# Tuning a minibinder against a bacterial ferredoxin

The target is a ferredoxin from Eubacteriales, or possibly one domain of it. The binding site combines its N-terminal helical region with a stretch near its C-terminus, mixing hydrophobic patches with many charged side chains.

Target sequence: MKTLAELAEIREKNKNKIALRHGLNNIRIVVGMGTCGIAAGARDVLGTFVDEINGTDLIETVTVTQSGCMGDCENEPVVQIIMPEKETVTYVHMNADKAKEVVSQHIKGGCPVAEYMKK

The starting design, a helical minibinder of 91 residues: GISERLWREKMREGKEIAKDLSPERRQAFLNTMRRFQGMSPSEIISFLRLMIDAASKEVREILRKQLNEADFERDEDIINIAIFVVLMILQ

A model of the two together, with the target as the first chain:
Amino acid sequence: MKTLAELAEIREKNKNKIALRHGLNNIRIVVGMGTCGIAAGARDVLGTFVDEINGTDLIETVTVTQSGCMGDCENEPVVQIIMPEKETVTYVHMNADKAKEVVSQHIKGGCPVAEYMKK
Amino acid sequence: GISERLWREKMREGKEIAKDLSPERRQAFLNTMRRFQGMSPSEIISFLRLMIDAASKEVREILRKQLNEADFERDEDIINIAIFVVLMILQ
């Protein structure tokens, strides 16, 4: 089993390869707004994402949109985060407080909130 | 779960490595590890797999290799791999 020091060396060795830039700013936040989602509070979720993005530099790099029914009523409100070169992250059972955490932790901080991710 | 003493010891080491991150990324690292401190080893590993699946292809391949080589019999090793995965995602 590797020590933390050995793992840190692997991180450092790969730092330049991971820092390759693809020049993209096109982060998309998609809120599902089908009938089931609206009943579960998707409008509040959408509004929270818009409010969190609009007062900041993120307005230049992040687009917040809505979609129609996704057919996943048990998981509503559903939110997808789409970033270039990464797999789409789907968050489930979202609410306003969780949306704020996603903006601060994932959008600004770079780390998906695994606890909210669809399994 | 994993003892608070062991978390404290390993987080001291992790914070030293995290010094190369921006303040926002360093805070994201700390917040993520704080969430893990309340979880069982199996929960932590499950969430690490989800986070790895979401990473870019090159990062994902490196992380899967290290996670597959890990032996999760020891709590220390679980914390070490969790720190590594999160710091790799944040670089």

All structures and binding effects here are computed, not measured. Each mutant carries substitutions in the binder and is compared with the current lead, meaning the best design so far.

## 1. R35H

Problem: Is the R35H mutant predicted to bind better or worse than the starting design?

Solution: Far worse. Arg35, in the binder's second helix, forms salt bridges with the target's Glu101 and Glu115 and a hydrogen bond to its Tyr116. With histidine, no reliable binding arrangement emerges. Shorter and mostly neutral, histidine probably cannot satisfy that acidic pair.

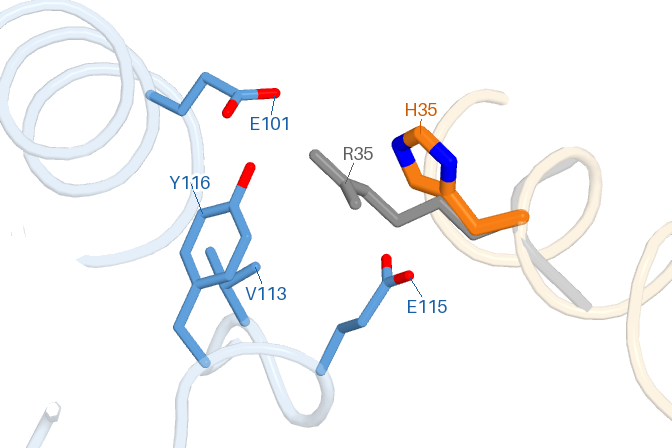
R35H laid onto the earlier design's pose, with the old side chain gray, the new one orange and target residues Glu101, Glu115 and Tyr116 blue. Each close-up shows one of several predicted models, with close polar atoms joined by dashes; a bond that most other predictions lack is treated as absent in the text.

## 2. L50W

Problem: Should L50W be considered a downgrade?

Solution: Yes, a large predicted downgrade. Leu50, in the binder's third helix, rests against the target's Met117, whereas the tryptophan mutant cannot be placed with confidence. The bulky indole may need more room than this spot offers.

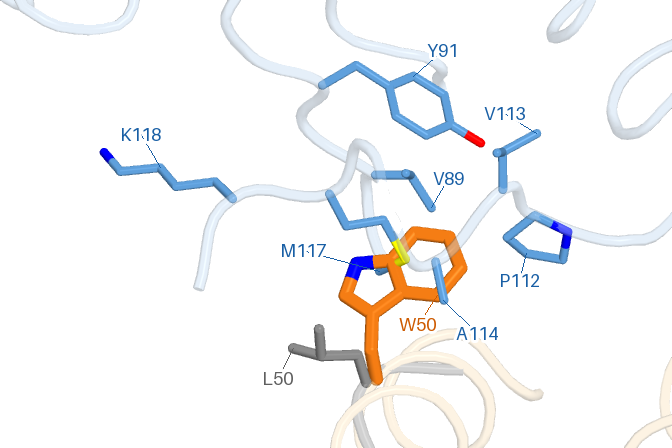
L50W laid onto the earlier design's pose, with target residues Val89, Ala114 and Met117.

## 3. R35A

Problem: Is R35A bad news for binding?

Solution: Yes, predicted binding suffers badly. Alanine cannot replace the salt bridges to the target's Glu101 and Glu115, and no convincing complex forms. Since a tiny side chain fares as poorly as histidine, the likely cause is losing arginine's charge and reach.

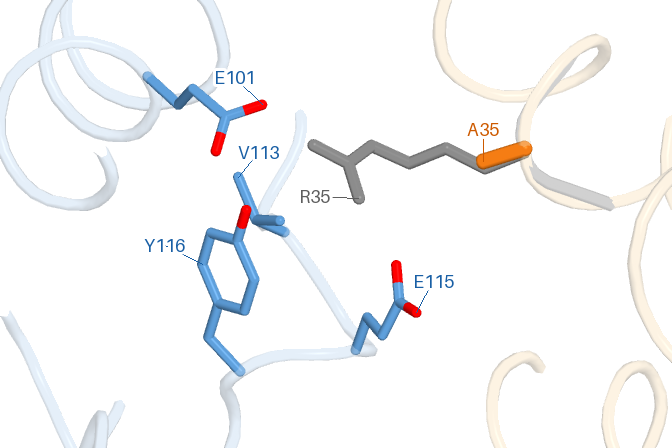
R35A laid onto the earlier design's pose, with target residues Glu101, Glu115 and Tyr116.

## 4. I62S

Problem: Does I62S damage binding to the target?

Solution: It doesn't; predicted binding is stable. Ile62, in the binder's fourth helix, leans on the target's Asn14, while serine only grazes that residue and Ile10. Other contacts shift in both directions, and hydrophobic bulk seems dispensable here. The starting design remains the current lead.

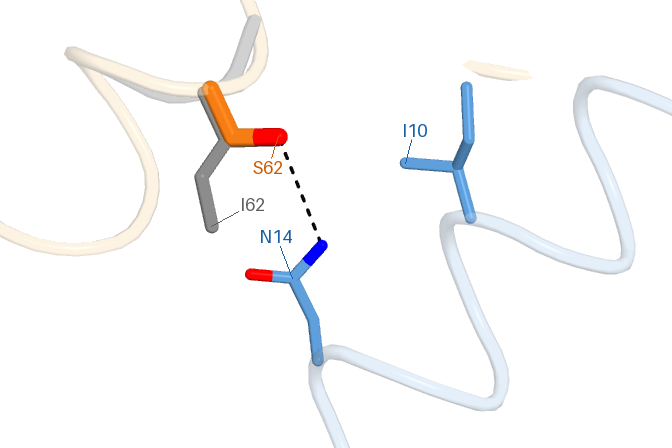
I62S with target residues Ile10 and Asn14.

## 5. F47E

Problem: Would F47E bind better or worse than the current lead?

Solution: Far worse, by prediction. Phe47, in the binder's third helix, lies against the target's Ala114 and Glu115, and glutamate leaves the binding mode uncertain. Repulsion between the new negative charge and Glu115 is a plausible cause.

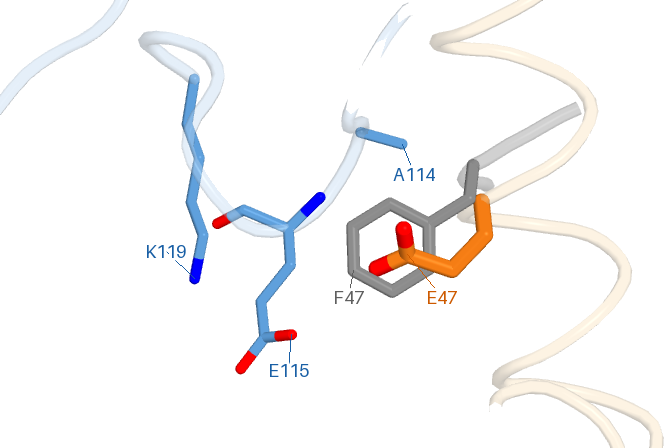
F47E with target residues Ala114, Glu115 and Lys119.

## 6. E13W and A28V

Problem: Should E13W with A28V count as a downgrade?

Solution: Yes, a predicted downgrade. In the binder's first helix, Glu13 hardly reaches the target's Leu4, while tryptophan covers Leu4, Ala5 and Ala8. In its second helix, Val28 touches the target's Gln105 and Gly109 but loses the backbone hydrogen bond Ala28 makes to Gln105. That loss may outweigh the added packing, though neither substitution is tested alone.

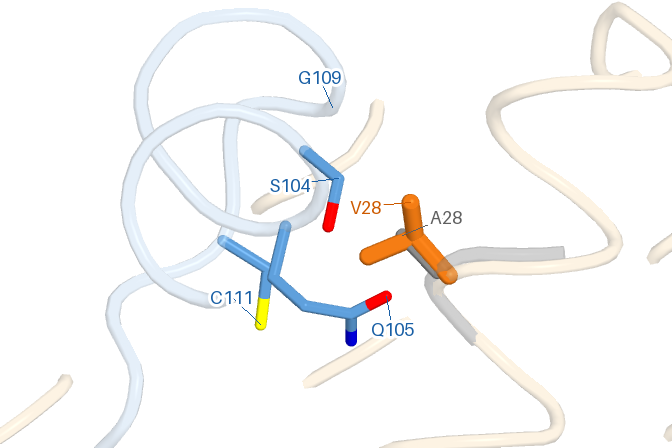
A28V with target residues Gln105, Gly109 and Cys111.

## 7. V85T

Problem: Does V85T spell bad news for binding?

Solution: No, good news: predicted binding rises. Position 85, in the binder's fifth helix, has no lasting contact with the target as either valine or the similarly shaped, more polar threonine. Small contact shifts elsewhere don't explain the gain. V85T is carried forward in the current lead.

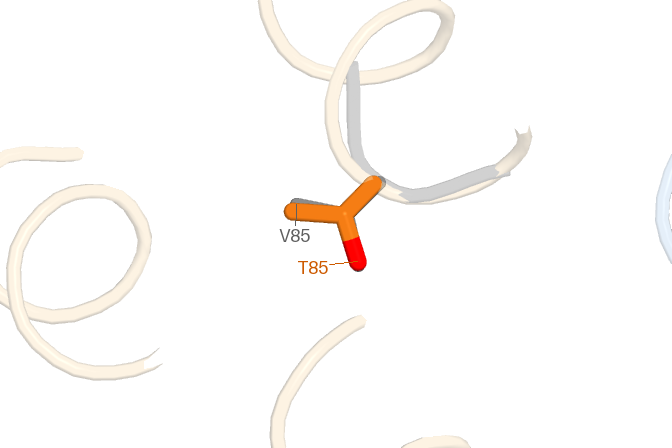
V85T, with no target residue close enough to be drawn.

## 8. A55Q

Problem: Does A55Q harm binding?

Solution: It doesn't; predicted binding improves. Ala55, in a binder loop, just brushes the target's Glu87, and glutamine extends that light touch to Lys86 and Pro112. A longer polar side chain may suit this charged edge, but such faint contacts are thin evidence. A55Q joins V85T in the current lead.

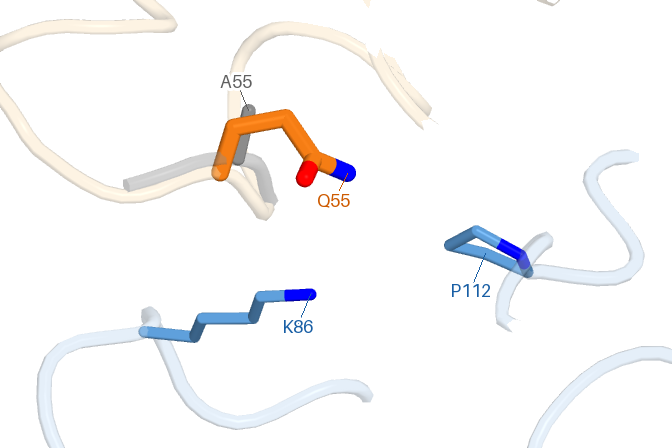
A55Q with target residues Lys86 and Pro112.

## 9. K10Q and F47A

Problem: Would K10Q with F47A bind better or worse than the current lead?

Solution: Better, the prediction says. Position 10, in the binder's first helix, skims the target's Leu4 before and after, and binder Glu13 now settles against that leucine. Ala47 gives up the ring's packing with the target's Ala114 and Glu115, keeping only a glancing contact with Ala114.

The ring is therefore dispensable here, which supports charge as the trouble with F47E. Neither substitution can take sole credit, and both are carried forward.

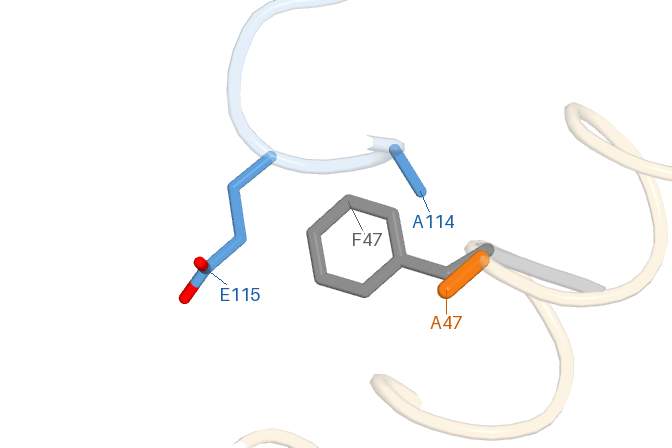
F47A with target residues Ala114 and Glu115.

## 10. I17L

Problem: Is I17L a step down from the current lead?

Solution: No, it is predicted to be essentially a lateral move. Either side chain, in the binder's first helix, contacts the target's Leu4 and Ala8. Leu17 gains a backbone hydrogen bond to the target's Arg11 while binder Leu87 loses one, perhaps an even trade. Ile17 stays.

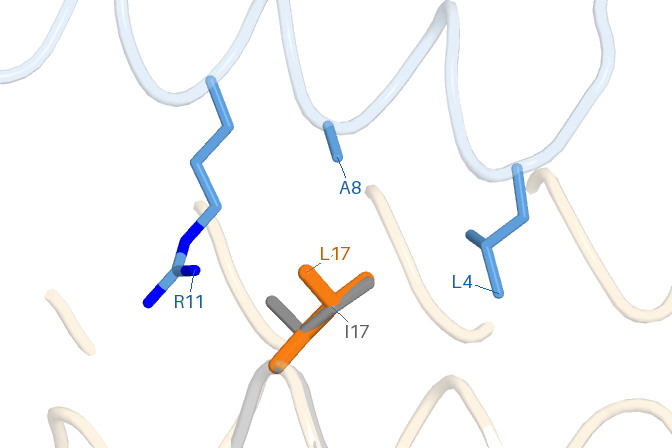
I17L with target residues Leu4, Ala8 and Arg11.

## 11. R35M and L50W

Problem: Is R35M with L50W bad news for binding?

Solution: Yes, predicted binding falls sharply. In the current lead, Arg35 pairs with the target's Glu101 and Glu115, and Leu50 meets its Met117 and Lys119. The mutant has no trustworthy placement. Methionine is long but uncharged, and L50W is already damaging alone, so methionine's share is unknown.

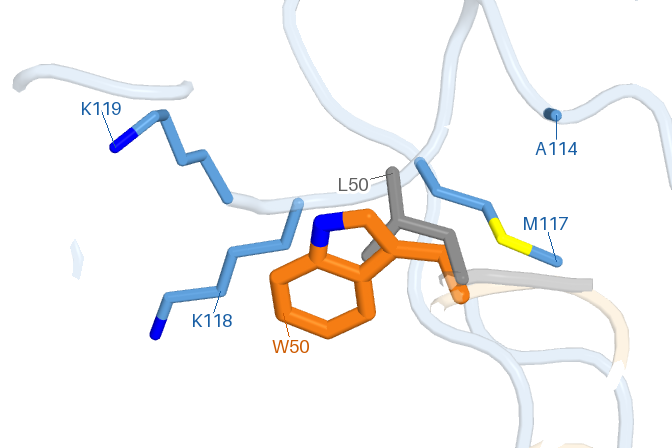
L50W with target residues Ala114, Met117 and Lys119.

## 12. T32F and R35P

Problem: Does T32F with R35P damage binding?

Solution: It does; predicted binding suffers severely. Thr32, in the binder's second helix, hydrogen-bonds to the target's Gln105 and sits against its Cys111. Phenylalanine lacks the hydroxyl, while proline removes Arg35's salt bridges and may distort the helix. No dependable complex emerges, and either change could be responsible.

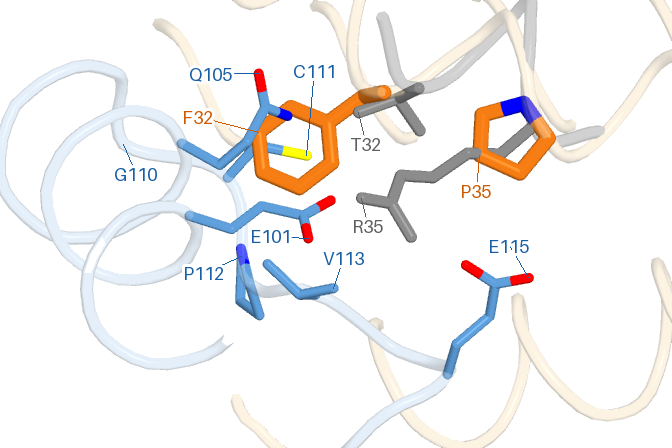
T32F and R35P laid onto the earlier design's pose, with target residues Glu101, Gln105, Cys111 and Glu115.

## 13. A54Q

Problem: Is A54Q expected to bind better or worse than the current lead?

Solution: Far worse. Ala54, in the binder's third helix, shares a backbone-to-backbone hydrogen bond with the target's Glu87. Glutamine keeps it and adds contacts with the target's Val89 and Met117, while binder Leu50 loses touch with target Lys119. Pushing a polar amide against hydrophobic side chains may cost more than the contacts return.

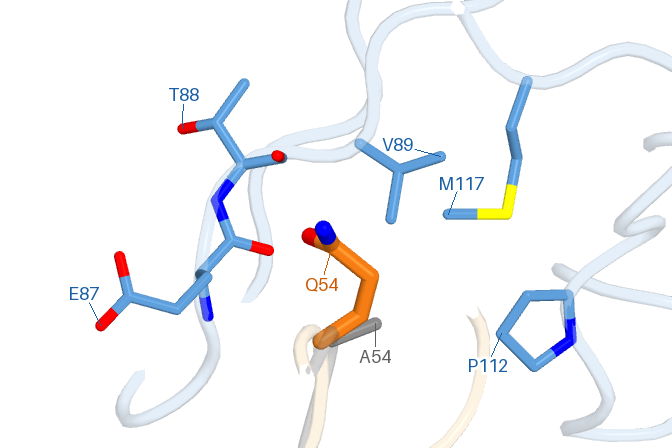
A54Q with target residues Glu87, Val89 and Met117.

## 14. I45V

Problem: Should I45V be considered a downgrade?

Solution: No, predicted binding is about level. Neither isoleucine nor valine at this position in the binder's third helix consistently meets the target, so trimming one carbon probably leaves the interface undisturbed. Ile45 stays.

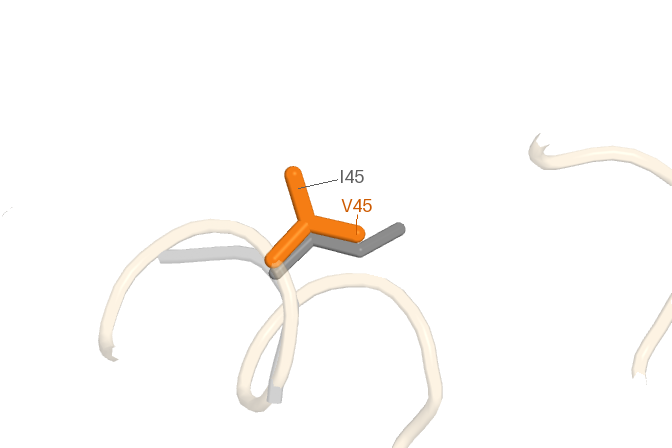
I45V, with no target residue near enough to show.

## 15. S46E

Problem: Is S46E bad news for binding?

Solution: No, the prediction is neutral. Ser46, in the binder's third helix, makes no persistent contact, whereas glutamate reaches the target's Lys119. Despite their opposite charges, they touch without forming a salt bridge, which may be why little changes. Ser46 is retained.

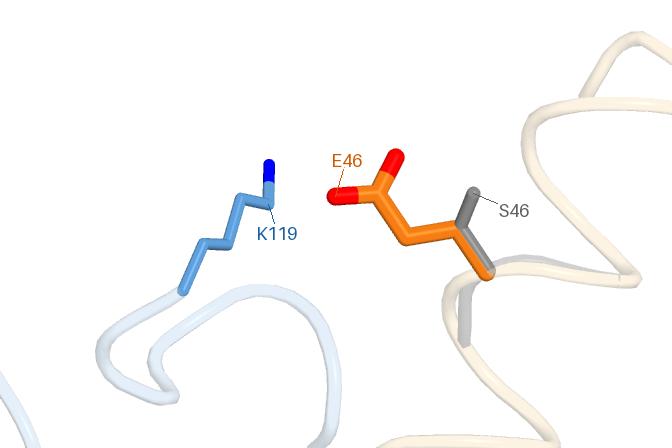
S46E with target residue Lys119.

## 16. G14D and I83T

Problem: Does G14D with I83T weaken binding?

Solution: It doesn't; predicted binding holds steady. In the binder's first helix, aspartate loses Gly14's faint contact with the target's Leu4, while in its fifth, Thr83 meets Leu4 as isoleucine does. Binder Glu13 and Ile17 lose their packing, but Glu24 and Ala28 gain some with the target's Lys108 and Gln105, possibly compensating. Neither substitution is kept.

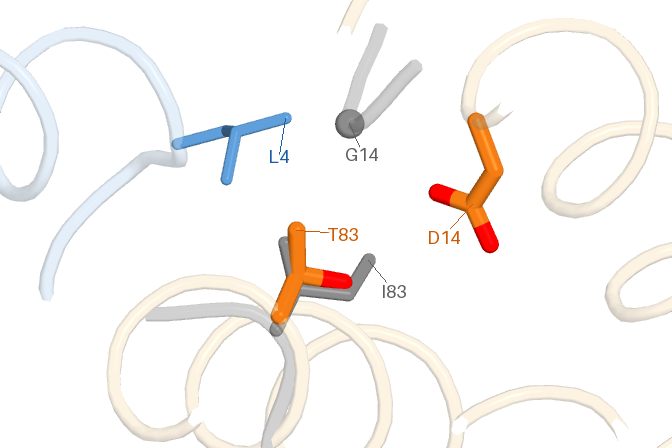
G14D and I83T with target residue Leu4.

## 17. A54Q and V59I

Problem: Would A54Q with V59I bind better or worse than the current lead?

Solution: Far worse, by prediction. Binder Gln54 again presses against the target's Val89 and Met117. Position 59, in the binder's fourth helix, contacts the target's Ile18 as either valine or isoleucine. Given its effect alone, A54Q is the likely cause, and V59I does not rescue it.

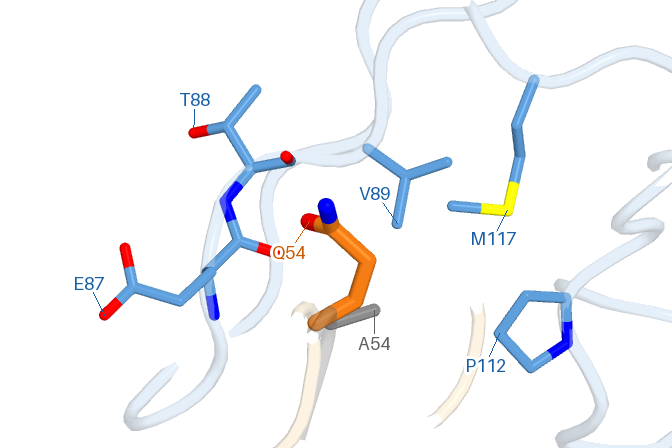
A54Q with target residues Glu87, Val89 and Met117.

## 18. T32F

Problem: Should T32F alone count as a downgrade?

Solution: Yes, a steep predicted downgrade. Even with binder Arg35 intact, the mutant finds no convincing position on the target. Thr32 offers a hydrogen bond to the target's Gln105 and a compact fit against its Cys111, and a large nonpolar ring probably supplies neither.

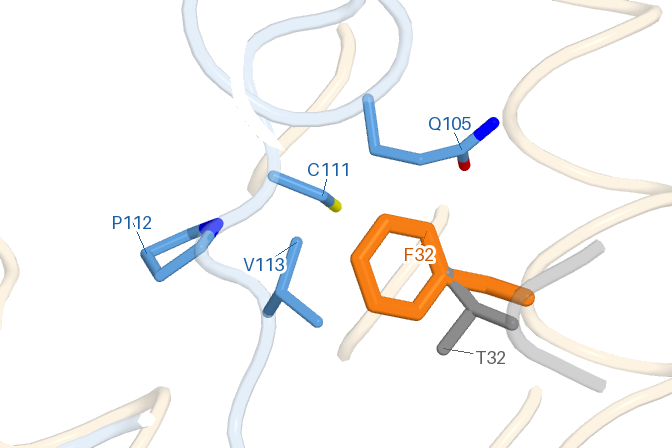
T32F with target residues Gln105, Cys111 and Pro112.

## What this target wants from a binder

The best design overall is mutant 9, carrying K10Q, F47A, A55Q and V85T. It is predicted to bind far better than the starting design, with a confidently modelled interface.

Final sequence: GISERLWREQMREGKEIAKDLSPERRQAFLNTMRRFQGMSPSEIISALRLMIDAQSKEVREILRKQLNEADFERDEDIINIAIFTVLMILQ

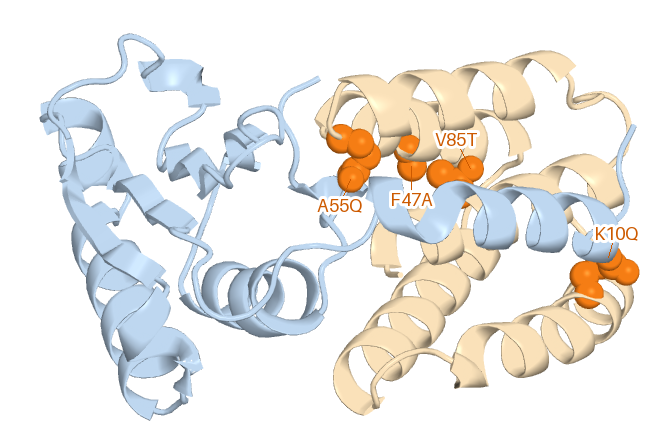
The final complex, with the target pale blue, the binder pale orange and side chains that differ from the start as orange spheres.

The predictions favor a precise match to the target's C-terminal region. That means a long, positive arginine at binder position 35 for target Glu101 and Glu115, a small hydrogen-bonding threonine at 32 for Gln105, and a moderately sized leucine at 50 for Met117. Alanine is preferred to glutamine at binder position 54, where the backbone meets the target's Glu87.

On the other side, binder Ile17, Phe84, Leu87, Met88 and Gln91 provide a mostly hydrophobic surface for the target's N-terminal helical region. Most of these go untested, though leucine at 17 and smaller polar residues at binder positions 62 and 83 are tolerated.

The predicted gains come from positions with little or no final contact: threonine at 85, glutamine at 55, and glutamine at 10 together with alanine at 47. The predictions argue against replacing binder Arg35, placing large aromatics at 32 or 50, or putting a negative charge at 47. Extra contact alone does not ensure better predicted binding, as both A54Q and the E13W and A28V pair show.